User: The target is a GAF domain-containing protein from Streptomyces.

Target sequence: MHDVMAARHRAVLERLEAELSGGRALQGIPAVKEALAEGRVETLLLAADRSGDPVLFASRRDPRALGTEPAALGGDTAAFSAPAAPLLLRSAVLGGASFTEILPPMRCTDGVAALLRY

Starting binder: MSPSEKEKAKQAEIKELEDVIEKVQQLIEDFENIFDDNGPDEGTANDVIEKLKQWKEKVEKMLEEAKAL

A model of the two together, with the target as the first chain:
């Protein structure tokens, strides 16, 4: 059992590293947030161990809108805030992306990564 | 590694996995709380919730395996 889990973890890491090297993946909240806003994300990857899930701002009117402050949403009166991970998931769901977890001990920048459509 | 160091490493891993389970559960709750009941993609959101629960279950299995070592 443990060897199967370790092999799966290595396969996920190798795929992410290959796609990062080939420019079809991103990691870190700023890059992933922007790719979600542009509709470029095919698969969102999340780790549970994210050093303090920062607050982001989202819009109920525009599901692709995400920002680090309310002003980034252009004065949208439907703006709201929540922790980054659930908002990134919401944006992925509404944008038709899929989701995959990153299991310990694997890590990535800010605990988030994305495999891109393009 | 001495037996004492092996036991400390085991307990550290158990604690890490317990923390992950709690964080995944919190993510499930936070995602449900921001879910728009009037949204057109309820089925897609429910699929994600199911995947999050499967993530929690995977980590729960890892925790049980770690305790058995």
């Amino acid at each position: 059992m443990h060897d199967v889990m370790a092999a799966r973890h290595r396969a996920v890491l190798e795929r992410l590293e290959a796609e990062l090297s080939g420019g079809r993946a991103l990691q870190g909240i700023p890059a992933v947030k922007e790719a979600l806003a542009e509709g470029r994300v095919e698969t969102l990857l999340l780790a549970a161990d994210r050093s303090g899930d920062p607050v982001l701002f989202a819009s109920r009117r525009d599901p692709r809108a995400l920002g680090t402050e309310p002003a980034a949403l252009g004065g949208d009166t439907a703006a709201f805030s929540a922790p980054a991970a659930p908002l990134l998931l919401r944006s992925a769901v509404l944008g038709g992306a899929s989701f995959t977890e990153i299991l310990p001990p694997m890590r990535c920048t800010d605990g988030v990564a994305a495999l891109l459509r393009y | 590694m001495s037996p004492s160091e092996k036991e400390k490493a085991k307990q550290a891993e158990i604690k890490e996995l317990e923390d992950v389970i709690e964080k995944v559960q919190q993510l499930i709750e936070d995602f449900e709380n921001i879910f728009d009941d009037n949204g057109p993609d309820e089925g897609t959101a429910n699929d994600v919730i199911e995947k999050l629960k499967q993530w929690k279950e995977k980590v729960e299995k890892m925790l049980e395996e770690a305790k058995a070592l």

Expert: All structures and outcomes here are computed predictions, with no binding measurements behind them.

User: Is L52V+W55Q in the binder harmful or helpful to the complex?

Expert: Harmful, by prediction, so the starting design remains the parent. In the binder's second helix, Trp55 lies against target Leu46, Ala47, Ala48, Phe99 and Glu101, whereas Gln55 offers just a hydrogen bond to the backbone of target Thr100. Shortening binder Leu52 to valine keeps target Leu89 but loses Phe99. Less nonpolar surface is probably buried, though the two changes cannot be judged separately.

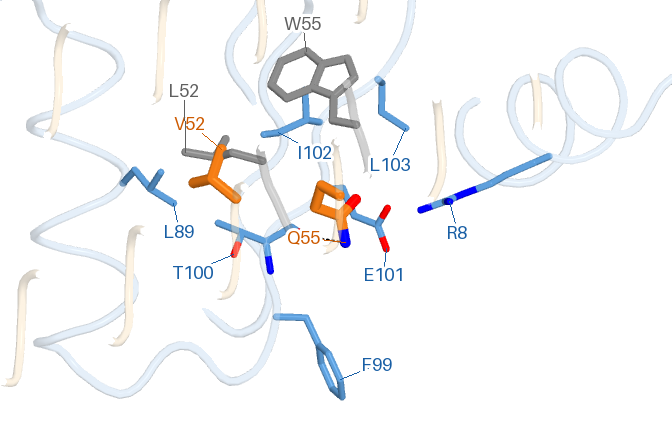
L52V+W55Q near target Leu89, Phe99 and Thr100, with old side chains in gray, new ones in orange and target residues in blue. Here and below, any dashes link polar atoms that lie close in one sampled model; the text counts only contacts that most of the models share.

User: Explain what K58R does to binding.

Expert: It leaves predicted binding about unchanged, and the parent stays. Binder Lys58 forms a salt bridge with target Glu101 while sitting near the like charge of target Arg8. Arginine keeps the bridge and adds contact with target Met5, while contacts elsewhere are both gained and lost.

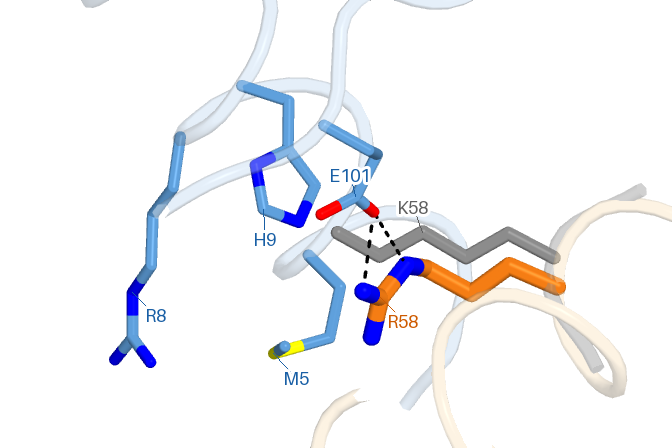
K58R beside target Met5, Arg8 and Glu101.

User: Is the L52K variant going to bind the target worse?

Expert: Yes, it is predicted to be far worse. Binder Leu52 rests against target Leu89 and Phe99, and with lysine there the binder cannot be placed reliably at all. The likely reason is the cost of burying a charge against nonpolar side chains.

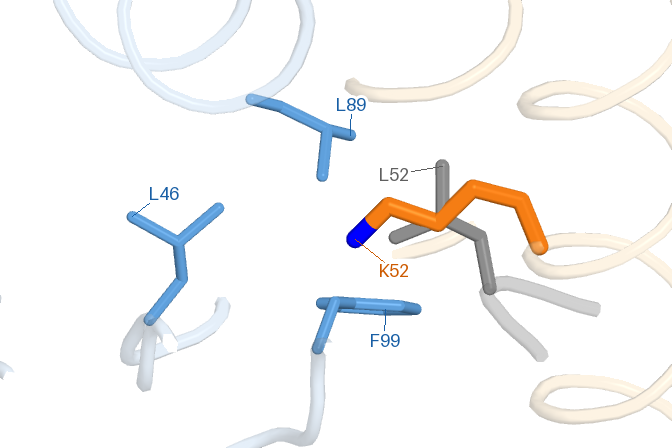
L52K with target Leu46, Leu89 and Phe99.

User: Is the E16Y+V24N version a better binder than the parent?

Expert: No, it is modelled as a poorer one. In the binder's first helix, Glu16 pairs with target Arg107, whereas Tyr16 lies against target Leu103. Binder position 24 only grazes the target before and after. The whole binder shifts, and its Lys23 loses a salt bridge to target Asp49. The lost charge pairs may matter, although a new one joins binder Asp41 to target Arg90.

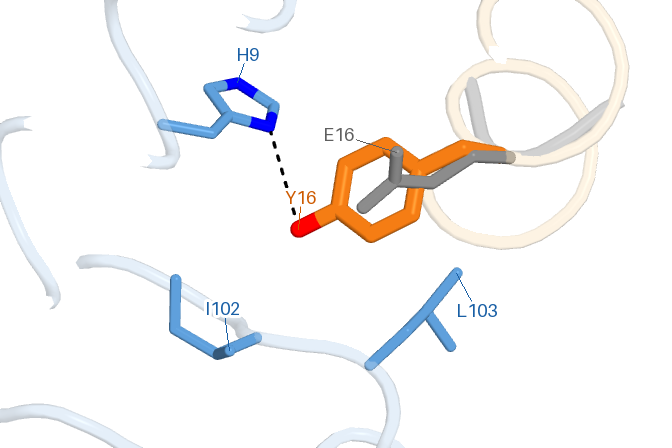
E16Y near target His9, Ile102 and Leu103, with the old binder laid onto the new pose.

User: Does K58E+K61A harm or help the complex?

Expert: Neither; it is computed to be roughly neutral and is not kept. Reversing the charge at binder position 58 swaps partners: Glu58 bridges to target Arg8 and now has target Glu101 as its like-charged neighbour. Either sign meets both attraction and repulsion, which may explain the tolerance. Binder position 61 has no lasting contact in either form.

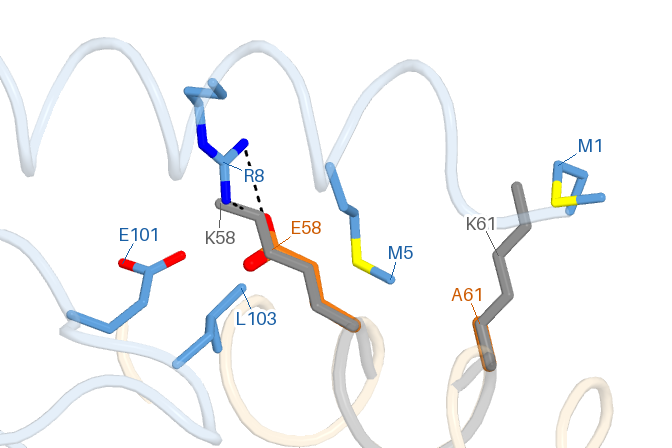
K58E+K61A with target Met5, Arg8 and Glu101.

User: What does L27K do to binding?

Expert: It severely impairs predicted binding. Binder Leu27 covers target Ala85 and Pro86, and the lysine variant has no dependable bound arrangement. Those small nonpolar residues presumably offer nothing to compensate a charge for leaving water.

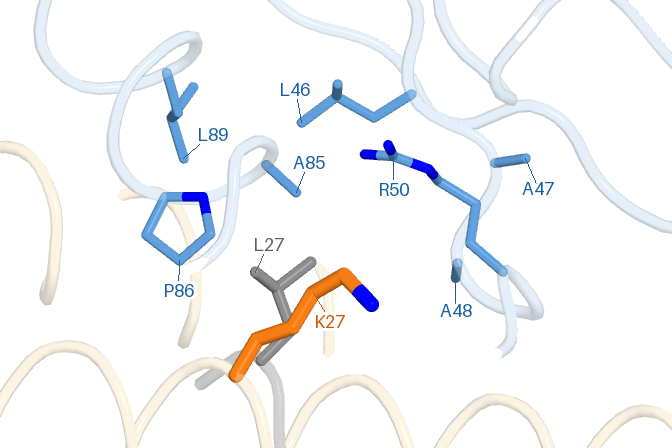
L27K near target Ala85, Pro86 and Leu89.

User: Will E16L+D30S bind worse?

Expert: Yes, it is expected to. Binder Leu16 touches target Pro104 but gives up the salt bridge to target Arg107. Binder Asp30 sits against target Pro86, which the shorter serine hardly reaches, and binder Leu27 loses target Ala85. Either change could be responsible.

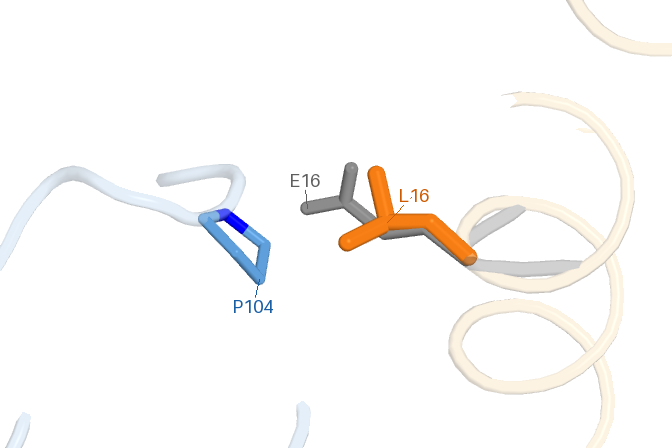
E16L beside target Pro104, with the old binder overlaid on the new pose.

User: Is V48Y+K51V a better binder than the parent?

Expert: No, the prediction makes it poorer. Binder Val48 fits against target Leu89 and Val93, while Tyr48 only skims target Leu89 and Arg90, and the binder moves. Binder Val51 keeps the lysine's contact with target Phe99 and adds Leu89. The tyrosine may be too bulky, but no variant tests it alone.

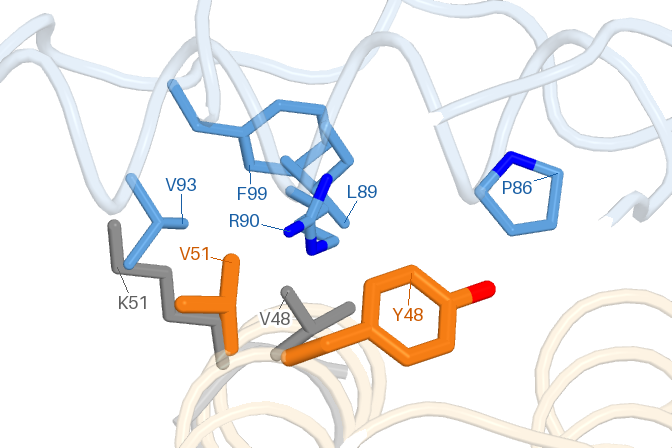
V48Y+K51V with target Leu89, Val93 and Phe99, the old binder superimposed on the new pose.

User: Is E13R harmful or helpful?

Expert: Helpful in the prediction, and this variant becomes the parent. Binder Glu13 has no stable contact, and Arg13 only brushes target Pro104 and Pro105. Farther away, binder Asn38 meets target Arg60 and binder Pro40 meets target Leu94, while binder Thr44 leaves target Val93. The arginine's own light contacts do not readily explain the gain.

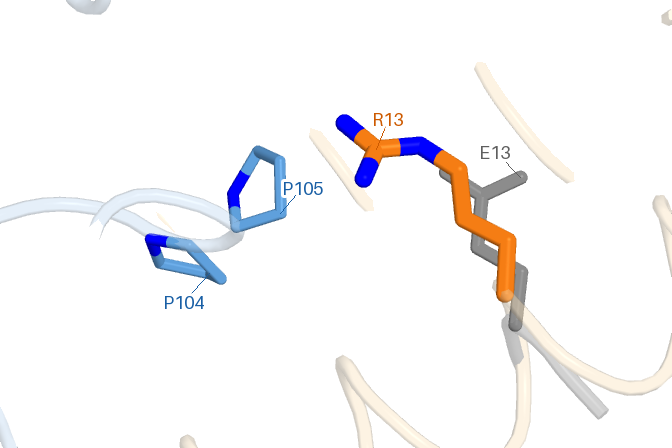
E13R near target Pro104 and Pro105.

User: Explain what D36S does to binding.

Expert: It impairs modelled binding, so Asp36 stays in the binder. In this parent, that aspartate lies against target Arg60 and forms a salt bridge with it, whereas serine makes no lasting contact. Binder Ile34 also loses target Phe80. A new hydrogen bond from binder Asn38 to target Arg60 apparently fails to compensate.

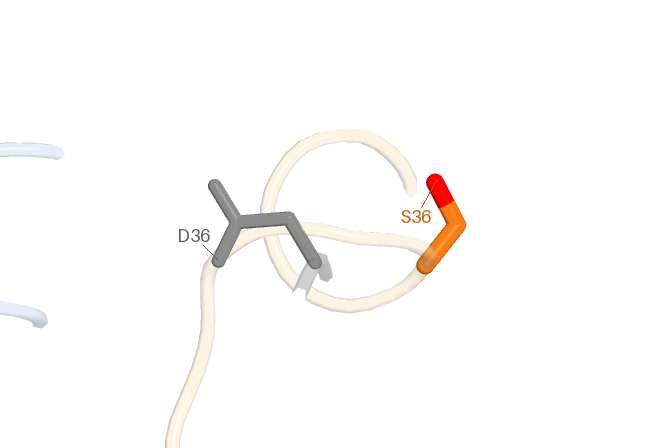
D36S, with the old binder laid onto the new pose and no target residue near enough to draw.

User: Is the E16M+D30N variant going to bind worse?

Expert: Yes, worse by prediction. Binder Glu16 sits near the like charge of target Asp49 in this parent, and Met16 instead touches target Pro104. However, binder Asn30 has little of the aspartate's contact with target Pro86, and the binder shifts, losing packing on target Ala85 and Leu87. As with E16L+D30S, loosening around that target helix is a plausible cause, but neither change is isolated.

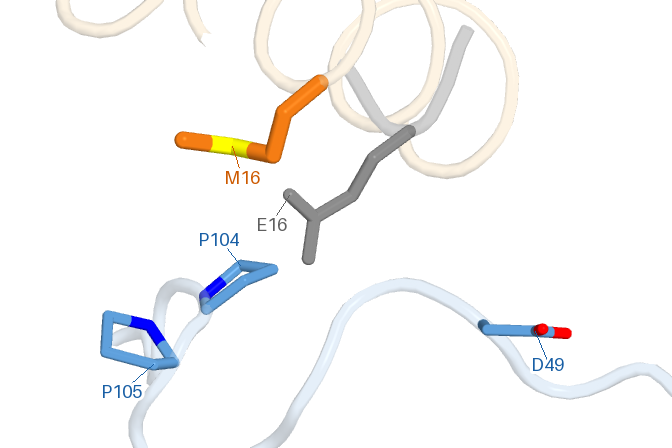
E16M with target Asp49, Pro104 and Pro105.

User: Does N38S make a better binder than the parent?

Expert: No, they are predicted to be on par, and the parent stays. Binder Asn38 leans on target Arg60, which serine scarcely reaches, while binder Phe35 picks up target Leu94. The asparagine's contact seems dispensable.

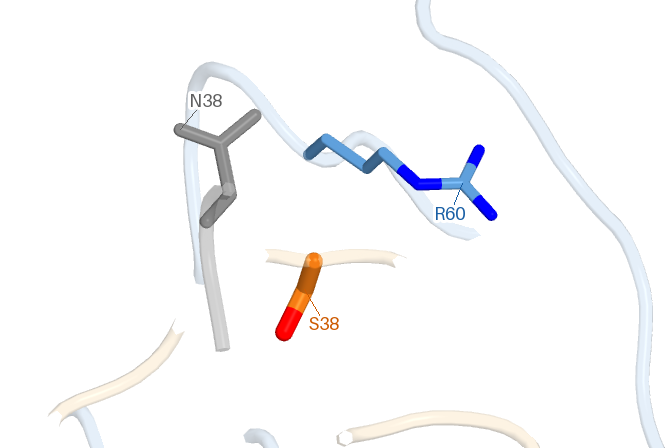
N38S beside target Arg60, with the old binder overlaid on the new pose.

User: Is D41S harmful or helpful to the complex?

Expert: Neither; the computed effect is about neutral, and it is not carried forward. This binder loop position has no persistent target contact as aspartate or serine, so there is probably little to gain or lose.

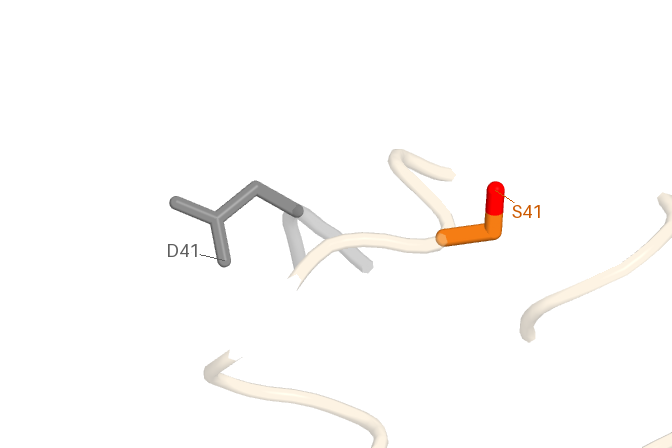
D41S, with the old binder superimposed on the new pose and no target residue within drawing range.

User: What does P40R do to binding?

Expert: It leaves expected binding much the same, so the parent stands. Pro40 in the binder's loop rests on target Val93 and Leu94, and arginine lets go of both. Binder Phe35 takes up those same residues and binder Asp37 bridges to target Arg60, which may offset the loss.

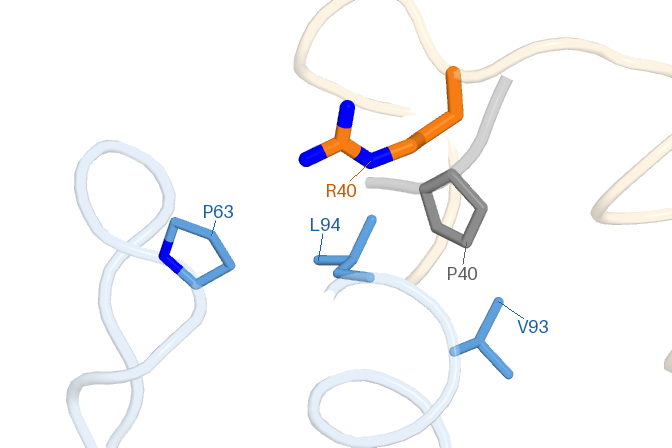
P40R near target Pro63, Val93 and Leu94.

User: Will I34E+N38Y bind the target worse?

Expert: Yes, far worse in the prediction. Binder Ile34 nestles among target Phe80, Pro86, Leu87 and Arg90, and binder Asn38 touches target Arg60. With both replaced, no trustworthy complex emerges. A carboxylate in that largely nonpolar pocket is the likelier cause, though the bulky tyrosine could contribute.

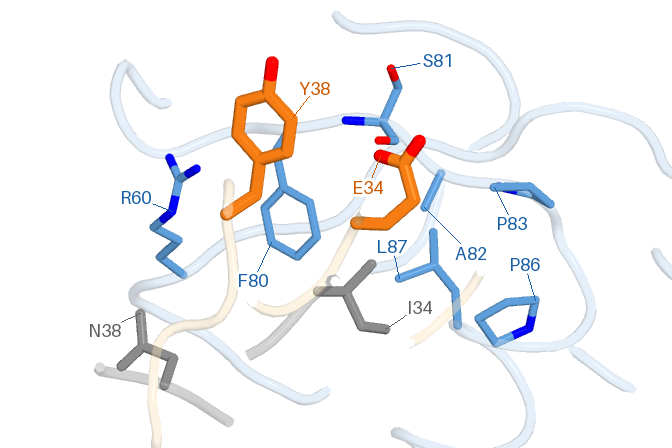
I34E+N38Y with target Arg60, Phe80, Pro86 and Leu87.

User: Is the V20S+F35R version a better binder than the parent?

Expert: Yes, it is modelled as the better binder, and both changes join E13R in the parent. Binder Val20 contacts target Ala48 and Pro104, which Ser20 only grazes. Neither the parent's Phe35 nor the new Arg35 holds a consistent target contact. These contacts do not account for the improvement, and neither change can be credited alone.

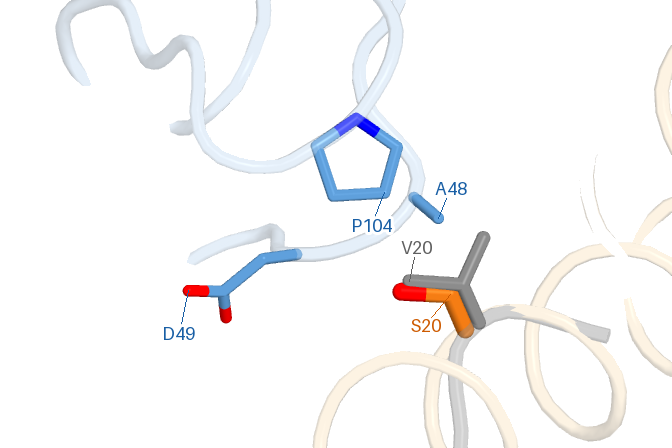
V20S near target Ala48, Asp49 and Pro104.

User: Does N38S+P40L harm or help the complex?

Expert: It helps, as predicted, and both changes are carried forward. Binder Asn38 hydrogen-bonds to the backbone of target Arg60, whereas Ser38 lies against target Arg90 and hydrogen-bonds to it through its own backbone. Binder Leu40 covers target Val93 and Leu94, as proline does. Binder Asp37 gains a salt bridge to target Arg60 and contact with target Phe80, while binder Asp36 loses a bridge to target Arg90. N38S alone is neutral in an earlier parent, so the gain may need the leucine or the combination, perhaps because removing proline lets the helix end settle differently.

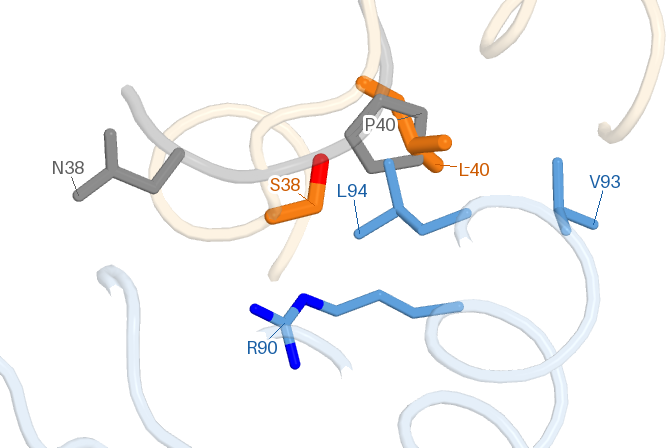
N38S+P40L with target Arg90, Val93 and Leu94, the old binder laid onto the new pose.

User: Explain what K51R does to binding.

Expert: It leaves predicted binding essentially unchanged and is not kept. Binder Lys51 already lies along target Phe99. Arginine preserves that contact and adds a hydrogen bond to the same residue's backbone, which may bring little because it replaces bonds to water.

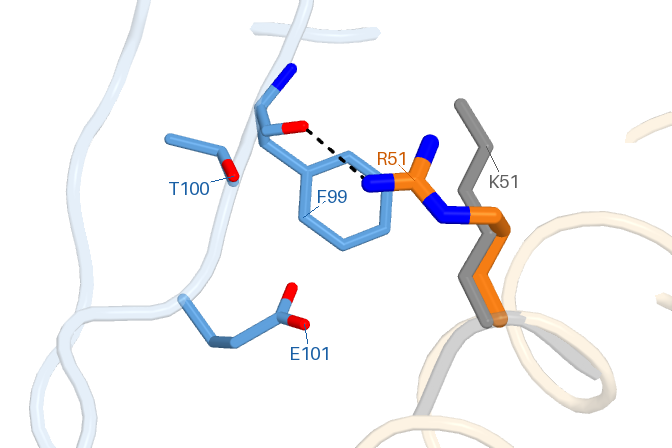
K51R beside target Phe99, Thr100 and Glu101.

User: Which design ranks best overall?

Expert: The one carrying E13R+V20S+F35R+N38S+P40L. It is predicted to bind far better than the start, and its interface is modelled with confidence.

Its sequence: MSPSEKEKAKQARIKELEDSIEKVQQLIEDFENIRDDSGLDEGTANDVIEKLKQWKEKVEKMLEEAKAL

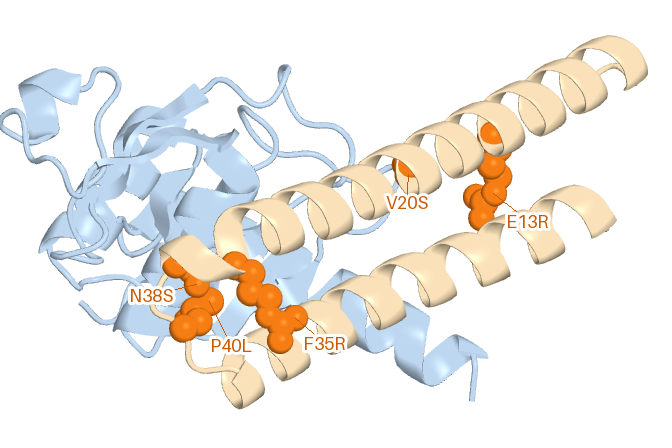
The whole final complex, with the target in pale blue, the binder in pale orange and side chains that differ from the start as orange spheres.

User: What does this target want from a binder?

Expert: The predictions favor a nonpolar face spread over both binder helices. On the first, Leu27, Phe31 and Ile34 cover the target surface around Pro86, from Phe80 to Arg90. On the second, Val48 and Leu52 meet target Leu89, Val93 and Phe99, while the large ring of binder Trp55 spans target Leu46 to Ala48, Phe99 and Glu101.

At the rim, they favor a small Ser38 together with a nonpolar Leu40 in the binder, and an acidic side chain within reach of target Arg60. Binder Arg13 and the pairing of Ser20 with Arg35 are also favored, for reasons the contacts leave unclear. Binder position 58 accepts either charge, 51 takes lysine or arginine, and 41 takes aspartate or serine.

Above all, the predictions argue against charge in the nonpolar face: the variants placing it at binder position 27, 52 or 34 fare worst, the last alongside a second change. They also disfavor replacing binder Asp36 with serine and, on the evidence of paired changes only, shrinking its Leu52 and Trp55, enlarging its Val48, or replacing its Glu16 and Asp30.